Client: The target is dynein light chain from Stylonychia lemnae: MVDQPSLYKQKRQFSYYSKNVEQTAKNVISIYKKDNGDQEYEPLKAQDWTKKLATDITREIQNKKCLDETKFKLKVDVMILDKDSVGFHMSSSCLWDNEADGNISIQEDFESYYIIVSIFGFFRH

The starting nanobody, numbered sequentially, is: QVQLVESGGGLVQPGRSLRLSCAASGYTFSTLRRAWYRQAPGKQRELVASINFFGNRNYADSVKGRFTISRDNGKNTVYLQMNSLKPEDTAVYYCNVPVLDYWGQGTQVTVSS

Backbone model:
Amino acid sequence: MVDQPSLYKQKRQFSYYSKNVEQTAKNVISIYKKDNGDQEYEPLKAQDWTKKLATDITREIQNKKCLDETKFKLKVDVMILDKDSVGFHMSSSCLWDNEADGNISIQEDFESYYIIVSIFGFFRH
Amino acid sequence: QVQLVESGGGLVQPGRSLRLSCAASGYTFSTLRRAWYRQAPGKQRELVASINFFGNRNYADSVKGRFTISRDNGKNTVYLQMNSLKPEDTAVYYCNVPVLDYWGQGTQVTVSS
């Protein structure tokens, strides 16, 4: 018999859904890679590119019903980093619900750039 | 269950213009290339125009300078402006998302004097 408090608690945690969210985001990036794999990094277009890719990932997570939007808020951050530029470092620190909230991070390598995607999930109380 | 719907086709005289629209319902990734193909009777379907996320456009040689592809990601819509139409432009025009192999049902364009 499944312990109901344990299942109820799991469904209030982002980590319960995070594998599905991660795979969905990876699928979006994979389709993008298939469509634009040979595209050179274009710094003048990078701002618009990151905005649109973040939107595509967010919409796909919503469309696949990866988690319940009435229970979670999502934030998707996208960075595109030119491999030929100087180094870049980014860190995040969160004051949140350590059990309910969570994040995932994805890095995909392309020929001339990286894509880094961070997805944060916040439980709505 | 993306659905692509073309509109704007019709019968026109040579030298006139038409503007085709392709609206996507459901969701469509805003970063993906969109394209127009056409198929005349007895011929293979051929690429007419494509536009990628960066606004880079490709055209068939037969339409360069006369046709312009554009996109409005806010409306999830792609357009094909067809100027100086010729009888050889007569075909069914299809929009698609090539990487996903999603196709519309097509719209007829007939250029006849």

Consultant: All structures and binding effects here are computed predictions, not experimental findings.

Client: The binder's Arg33 hydrogen-bonds through its backbone to target Asp35, and its Val99 rests on Lys34 and Asp35. Could leucine in place of Arg33, with alanine in place of Val99, tighten the hold?

Consultant: No, the predicted hold is far looser. No reliable pose emerges, and neither change can be singled out.

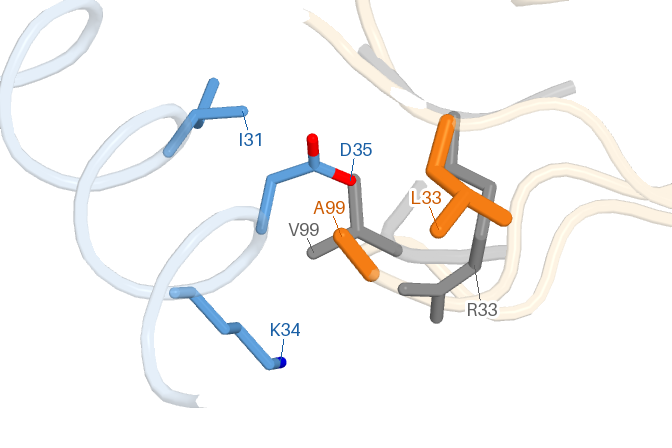
Leucine at 33 and alanine at 99 near target Ile31, Lys34 and Asp35, with old side chains gray, new ones orange and target residues blue. Here and below, any dashes link polar atoms that lie close in one sampled model; only those that persist from model to model count as bonds in the text.

Client: What happens with only glutamate in place of Val99, in CDR3?

Consultant: Predicted binding gets much weaker, again without a dependable pose. A negative charge may be unwelcome beside target Asp35.

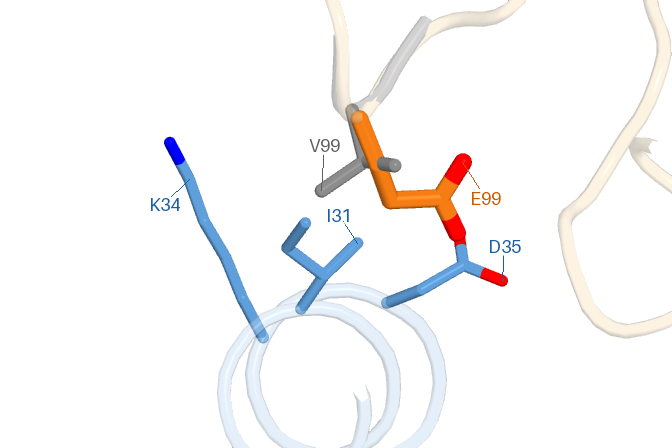
Glutamate at 99, laid onto the earlier pose, near target Ile31, Lys34 and Asp35.

Client: Binder Ser30 hydrogen-bonds to target Asp56, and binder Phe53 lies against Asp48, Trp49 and Lys52. How does glycine in place of Ser30, with histidine in place of Phe53, alter recognition?

Consultant: Predicted recognition worsens greatly, and the placement is uncertain. Losing a hydroxyl and a hydrophobic ring together may cost too much.

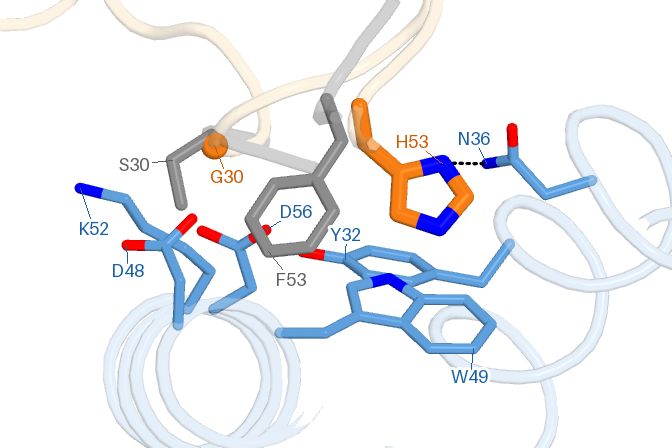
Glycine at 30 and histidine at 53 near target Asp48, Trp49, Lys52 and Asp56.

Client: Gly55, in CDR2, has no stable contact. Should aspartate in place of Gly55 bind worse?

Consultant: No, it should bind better. The aspartate forms a salt bridge with target Lys45, which probably outweighs the backbone hydrogen bond that binder Phe54 loses there. This becomes the parent, the design that further changes build on.

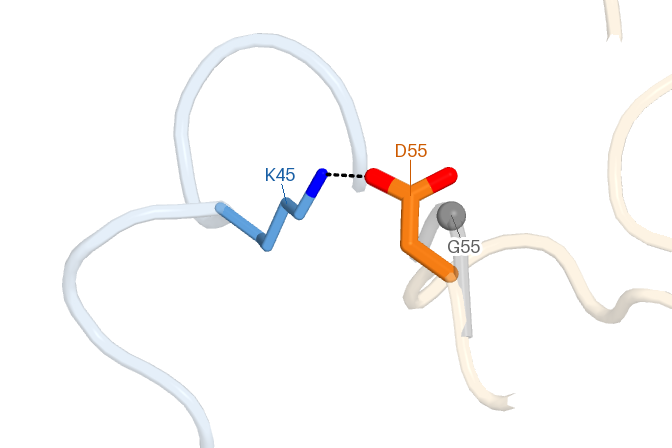
Aspartate at 55 with target Lys45.

Client: Binder Asn52 grazes target Asn36 and Gln39. Suppose we had tyrosine in place of Asn52 and tyrosine in place of Phe53, the ring on Trp49. Would the binder be poorer?

Consultant: Yes, it is predicted to be poorer. Tyr52 meets target Asn36, while Tyr53 hydrogen-bonds to Lys52 but leaves Asp48 and Trp49. That lost packing may matter.

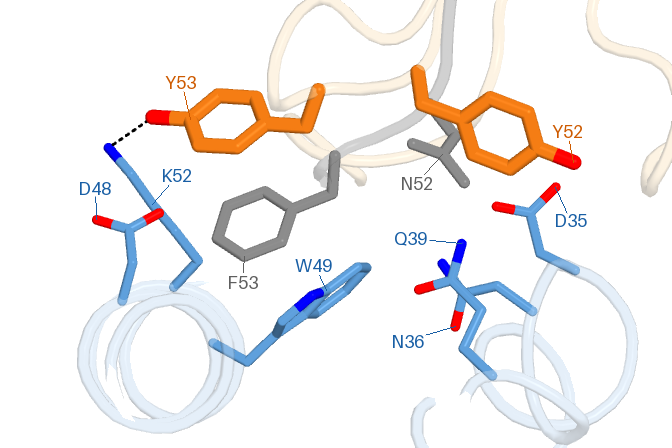
Tyrosines at 52 and 53 near target Asn36, Gln39, Trp49 and Lys52.

Client: Binder Thr31 touches target Tyr32, Lys52 and Leu53 and hydrogen-bonds to Asn36 and Asp56. Could alanine in place of Thr31, with tyrosine in place of Asn52, tighten the hold?

Consultant: No, the modelled hold is looser. Ala31 keeps only target Tyr32 and Lys52, and Tyr52 leans on Gln39. The contacts don't settle which change is responsible.

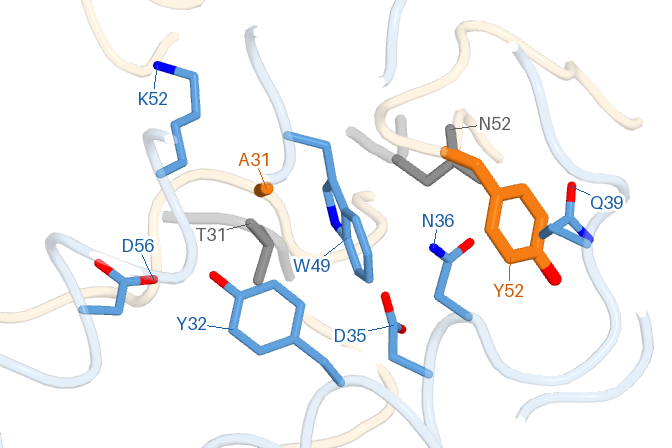
Alanine at 31 and tyrosine at 52 near target Tyr32, Gln39 and Lys52.

Client: Phe29, in CDR1, sits on target Val28 and Ile31. What happens with tryptophan in place of Phe29, plus tyrosine in place of Asn52?

Consultant: Predicted binding gets much weaker, with no trustworthy pose to explain why.

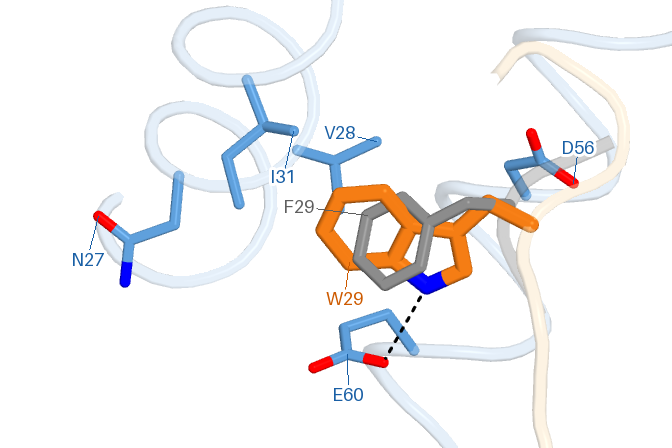
Tryptophan at 29 near target Val28, Ile31, Asp56 and Glu60.

Client: Binder Leu32 contacts target Ile31 and Asp35. How does isoleucine in place of Leu32, with methionine in place of Phe29, alter recognition?

Consultant: Predicted recognition is roughly unchanged, though the binder shifts. Met29 keeps target Val28 and Ile31 and adds Asp56, while Ile32 retains only Ile31. This patch seems to accept different hydrophobic shapes.

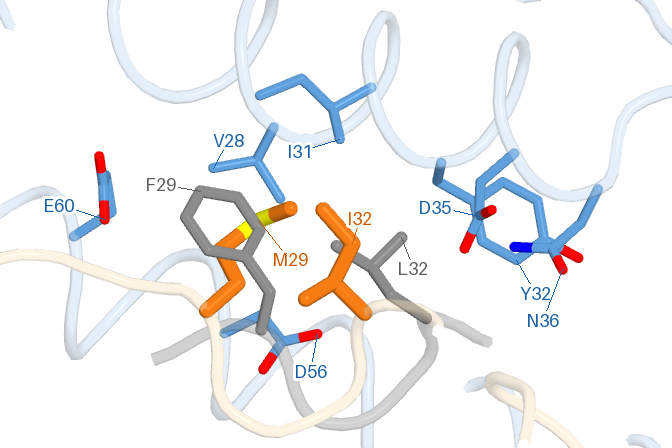
Methionine at 29 and isoleucine at 32 near target Val28, Ile31, Asp35 and Asp56.

Client: Should glycine in place of Ser30, the partner of target Asp56, with leucine in place of Phe53, bind worse than the parent?

Consultant: Yes, worse in the model. Gly30 keeps just the backbone bond to Asp56, and Leu53 reaches only Trp49. Either loss could contribute.

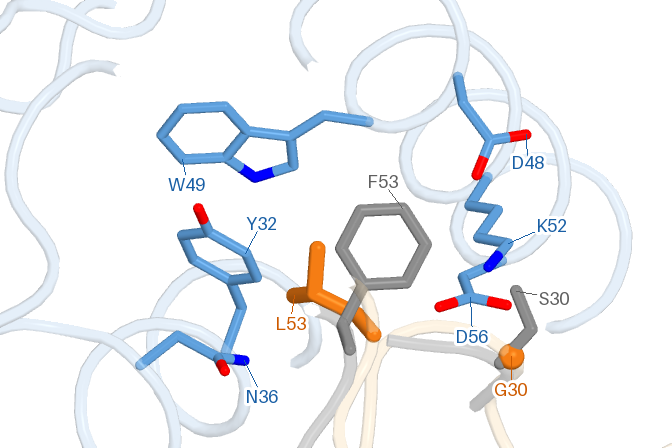
Glycine at 30 and leucine at 53 near target Trp49 and Asp56.

Client: Binder Phe54 nestles against target Gln39, Lys45 and Trp49. Suppose we had tryptophan in place of Phe54 and glycine in place of Arg33. Would the binder be poorer?

Consultant: Yes, far poorer by prediction. Gly33 preserves the backbone bond to target Asp35, and Trp54 leaves Lys45 but gains Asn36, Phe110 and Tyr113. The contacts don't explain so large a drop, though glycine may loosen CDR1.

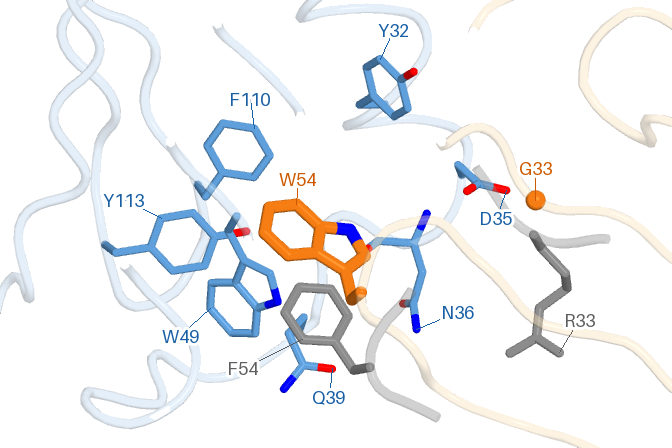
Glycine at 33 and tryptophan at 54 near target Asp35, Asn36, Trp49, Phe110 and Tyr113.

Client: Could tyrosine in place of Asn52, on its own, tighten the hold?

Consultant: No, the predicted hold is far looser, with no reliable pose. In this parent, the ring may be awkward beside target Asn36 and Gln39, which asparagine only brushes.

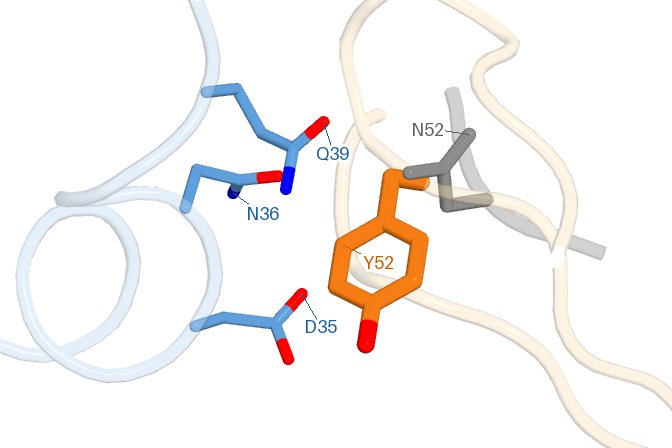
Tyrosine at 52 near target Asp35, Asn36 and Gln39.

Client: What happens with tryptophan in place of Phe29 alone?

Consultant: Predicted binding is roughly unchanged. Trp29 keeps target Val28 and Ile31 and hydrogen-bonds to Glu60, so there appears to be room for it. The parent stays.

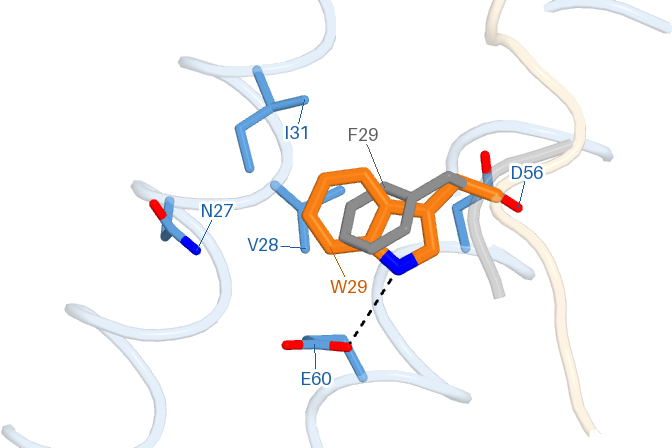
Tryptophan at 29 near target Val28, Ile31 and Glu60.

Client: Binder Asn56 just skims target Gln39. How does phenylalanine in place of Asn56 alter recognition?

Consultant: Predicted recognition worsens. The ring finds no lasting partner, and binder Ser30 and Thr31 each lose a hydrogen bond. A polar residue probably suits this edge better.

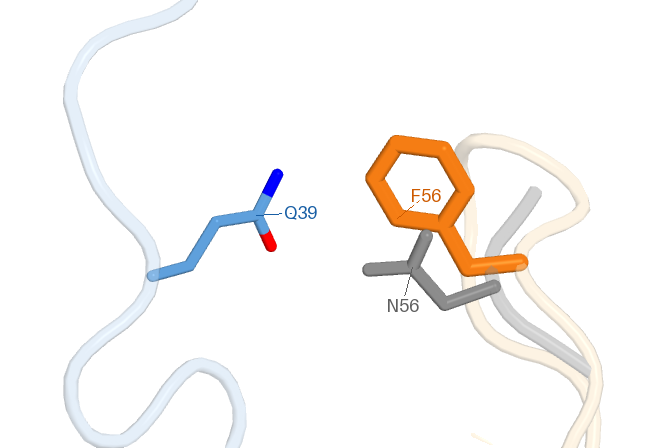
Phenylalanine at 56 near target Gln39.

Client: Should tyrosine in place of Phe29, with valine in place of Phe54, bind worse? The old rings cover target Ile31 and Trp49, respectively.

Consultant: Yes, it should. Tyr29 hydrogen-bonds to target Glu60 but leaves Val28, and Val54 reaches only Trp49. Valine may be too small, but the changes aren't separated.

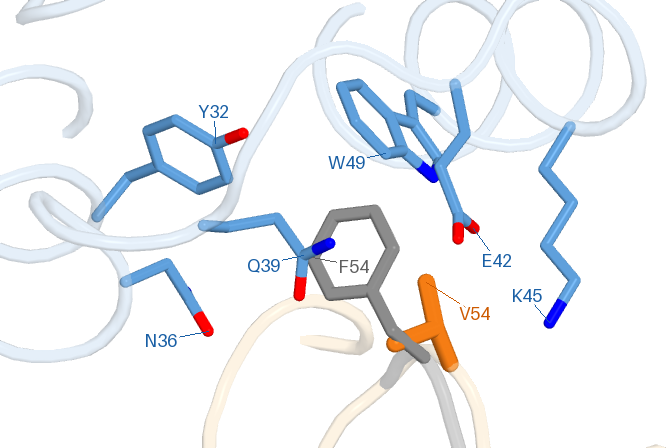
Valine at 54 near target Gln39, Lys45 and Trp49.

Client: Suppose we had tryptophan in place of Phe29 and alanine in place of Thr31, which hydrogen-bonds to target Asn36 and Asp56. Would the binder be poorer?

Consultant: No, it is predicted to be better. Trp29 spreads across target Val28, Ile31, Tyr32 and Asp56, while Ala31 touches Tyr32 and Lys52. Since tryptophan alone makes little difference, alanine seems to tip the balance, perhaps by letting the ring settle against Tyr32. Both changes join the parent.

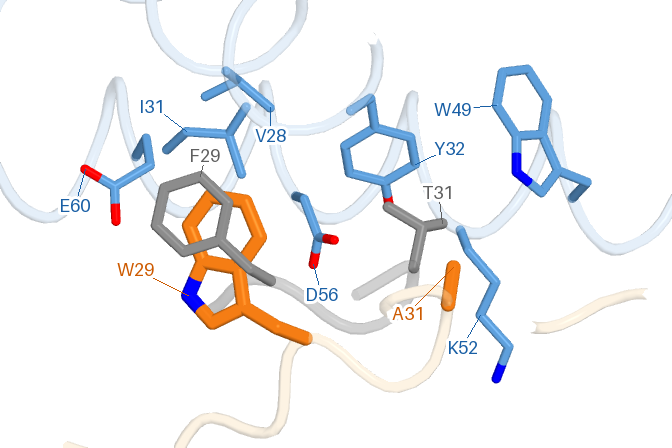
Tryptophan at 29 and alanine at 31 near target Val28, Ile31, Tyr32, Lys52 and Asp56.

Client: Binder Asn52 now hydrogen-bonds to target Asn36 and Gln39. Could tyrosine in place of Asn52 tighten the hold here?

Consultant: No, the computed hold is far looser. Tyr52 rests on Gln39 but makes neither bond, which probably contributes.

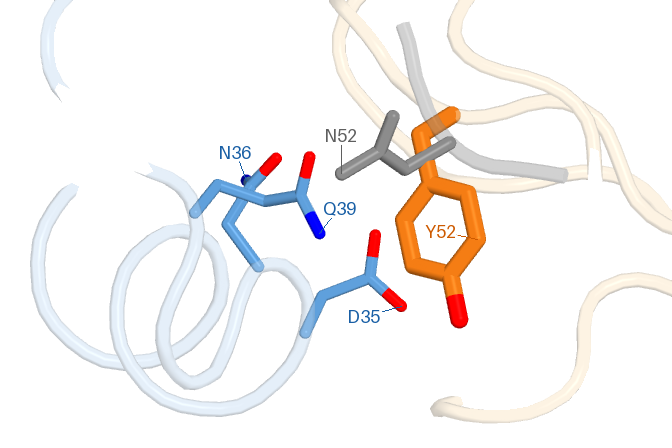
Tyrosine at 52 near target Asn36 and Gln39.

Client: Binder Phe53 now lies on target Asp48 and Trp49. What happens with tyrosine in place of Phe53 together with tyrosine in place of Asn52?

Consultant: Predicted binding improves, and both changes are kept. Tyr52 again rests on target Gln39, while Tyr53 keeps its packing and hydrogen-bonds to Asp48. The previous trial differs only by that hydroxyl, so it likely drives the recovery. The same pair leaves Trp49 and fares worse in the earlier parent, suggesting that its value depends on CDR1.

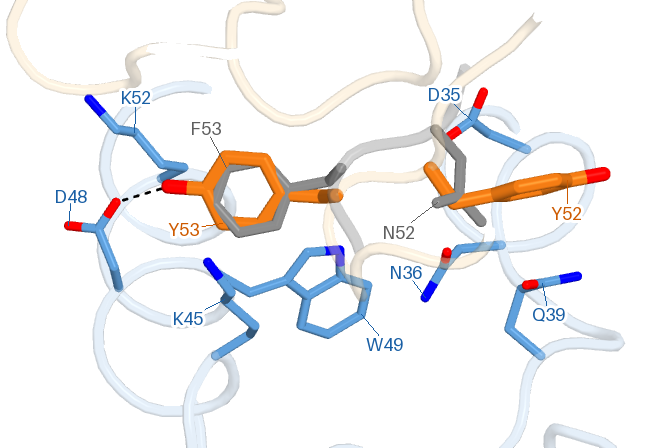
Tyrosines at 52 and 53 near target Gln39, Asp48 and Trp49.

Client: Which design is best overall?

Consultant: This one, carrying Trp29, Ala31, Tyr52, Tyr53 and Asp55. It is predicted to bind far better than the start, with a confidently modelled interface: QVQLVESGGGLVQPGRSLRLSCAASGYTWSALRRAWYRQAPGKQRELVASIYYFDNRNYADSVKGRFTISRDNGKNTVYLQMNSLKPEDTAVYYCNVPVLDYWGQGTQVTVSS

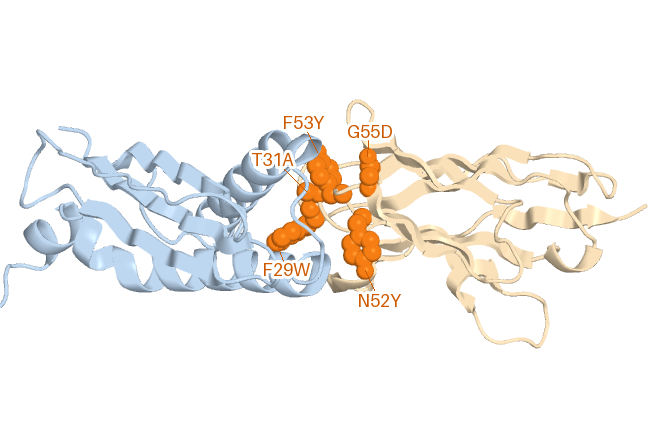
The final complex, with the target pale blue, the binder pale orange and changed side chains as orange spheres.

Client: What does this target want from a binder?

Consultant: The predictions favor hydrophobic CDR1 side chains on the target helix bearing Val28, Ile31 and Tyr32: tryptophan at 29 paired with a small alanine at 31, and leucine at 32. In CDR2, they favor tyrosine at 53 and phenylalanine at 54 against target Trp49, with aspartate at 55 facing Lys45. Binder Arg33 and Val99 are best kept beside target Asp35.

They disfavor glutamate at 99 and phenylalanine at 56. Glycine at 30 or 33, histidine or leucine at 53, and valine or tryptophan at 54 also fare badly, though all appear only in pairs. Tyrosine at 52 is best avoided unless Tyr53 and the revised CDR1 come with it.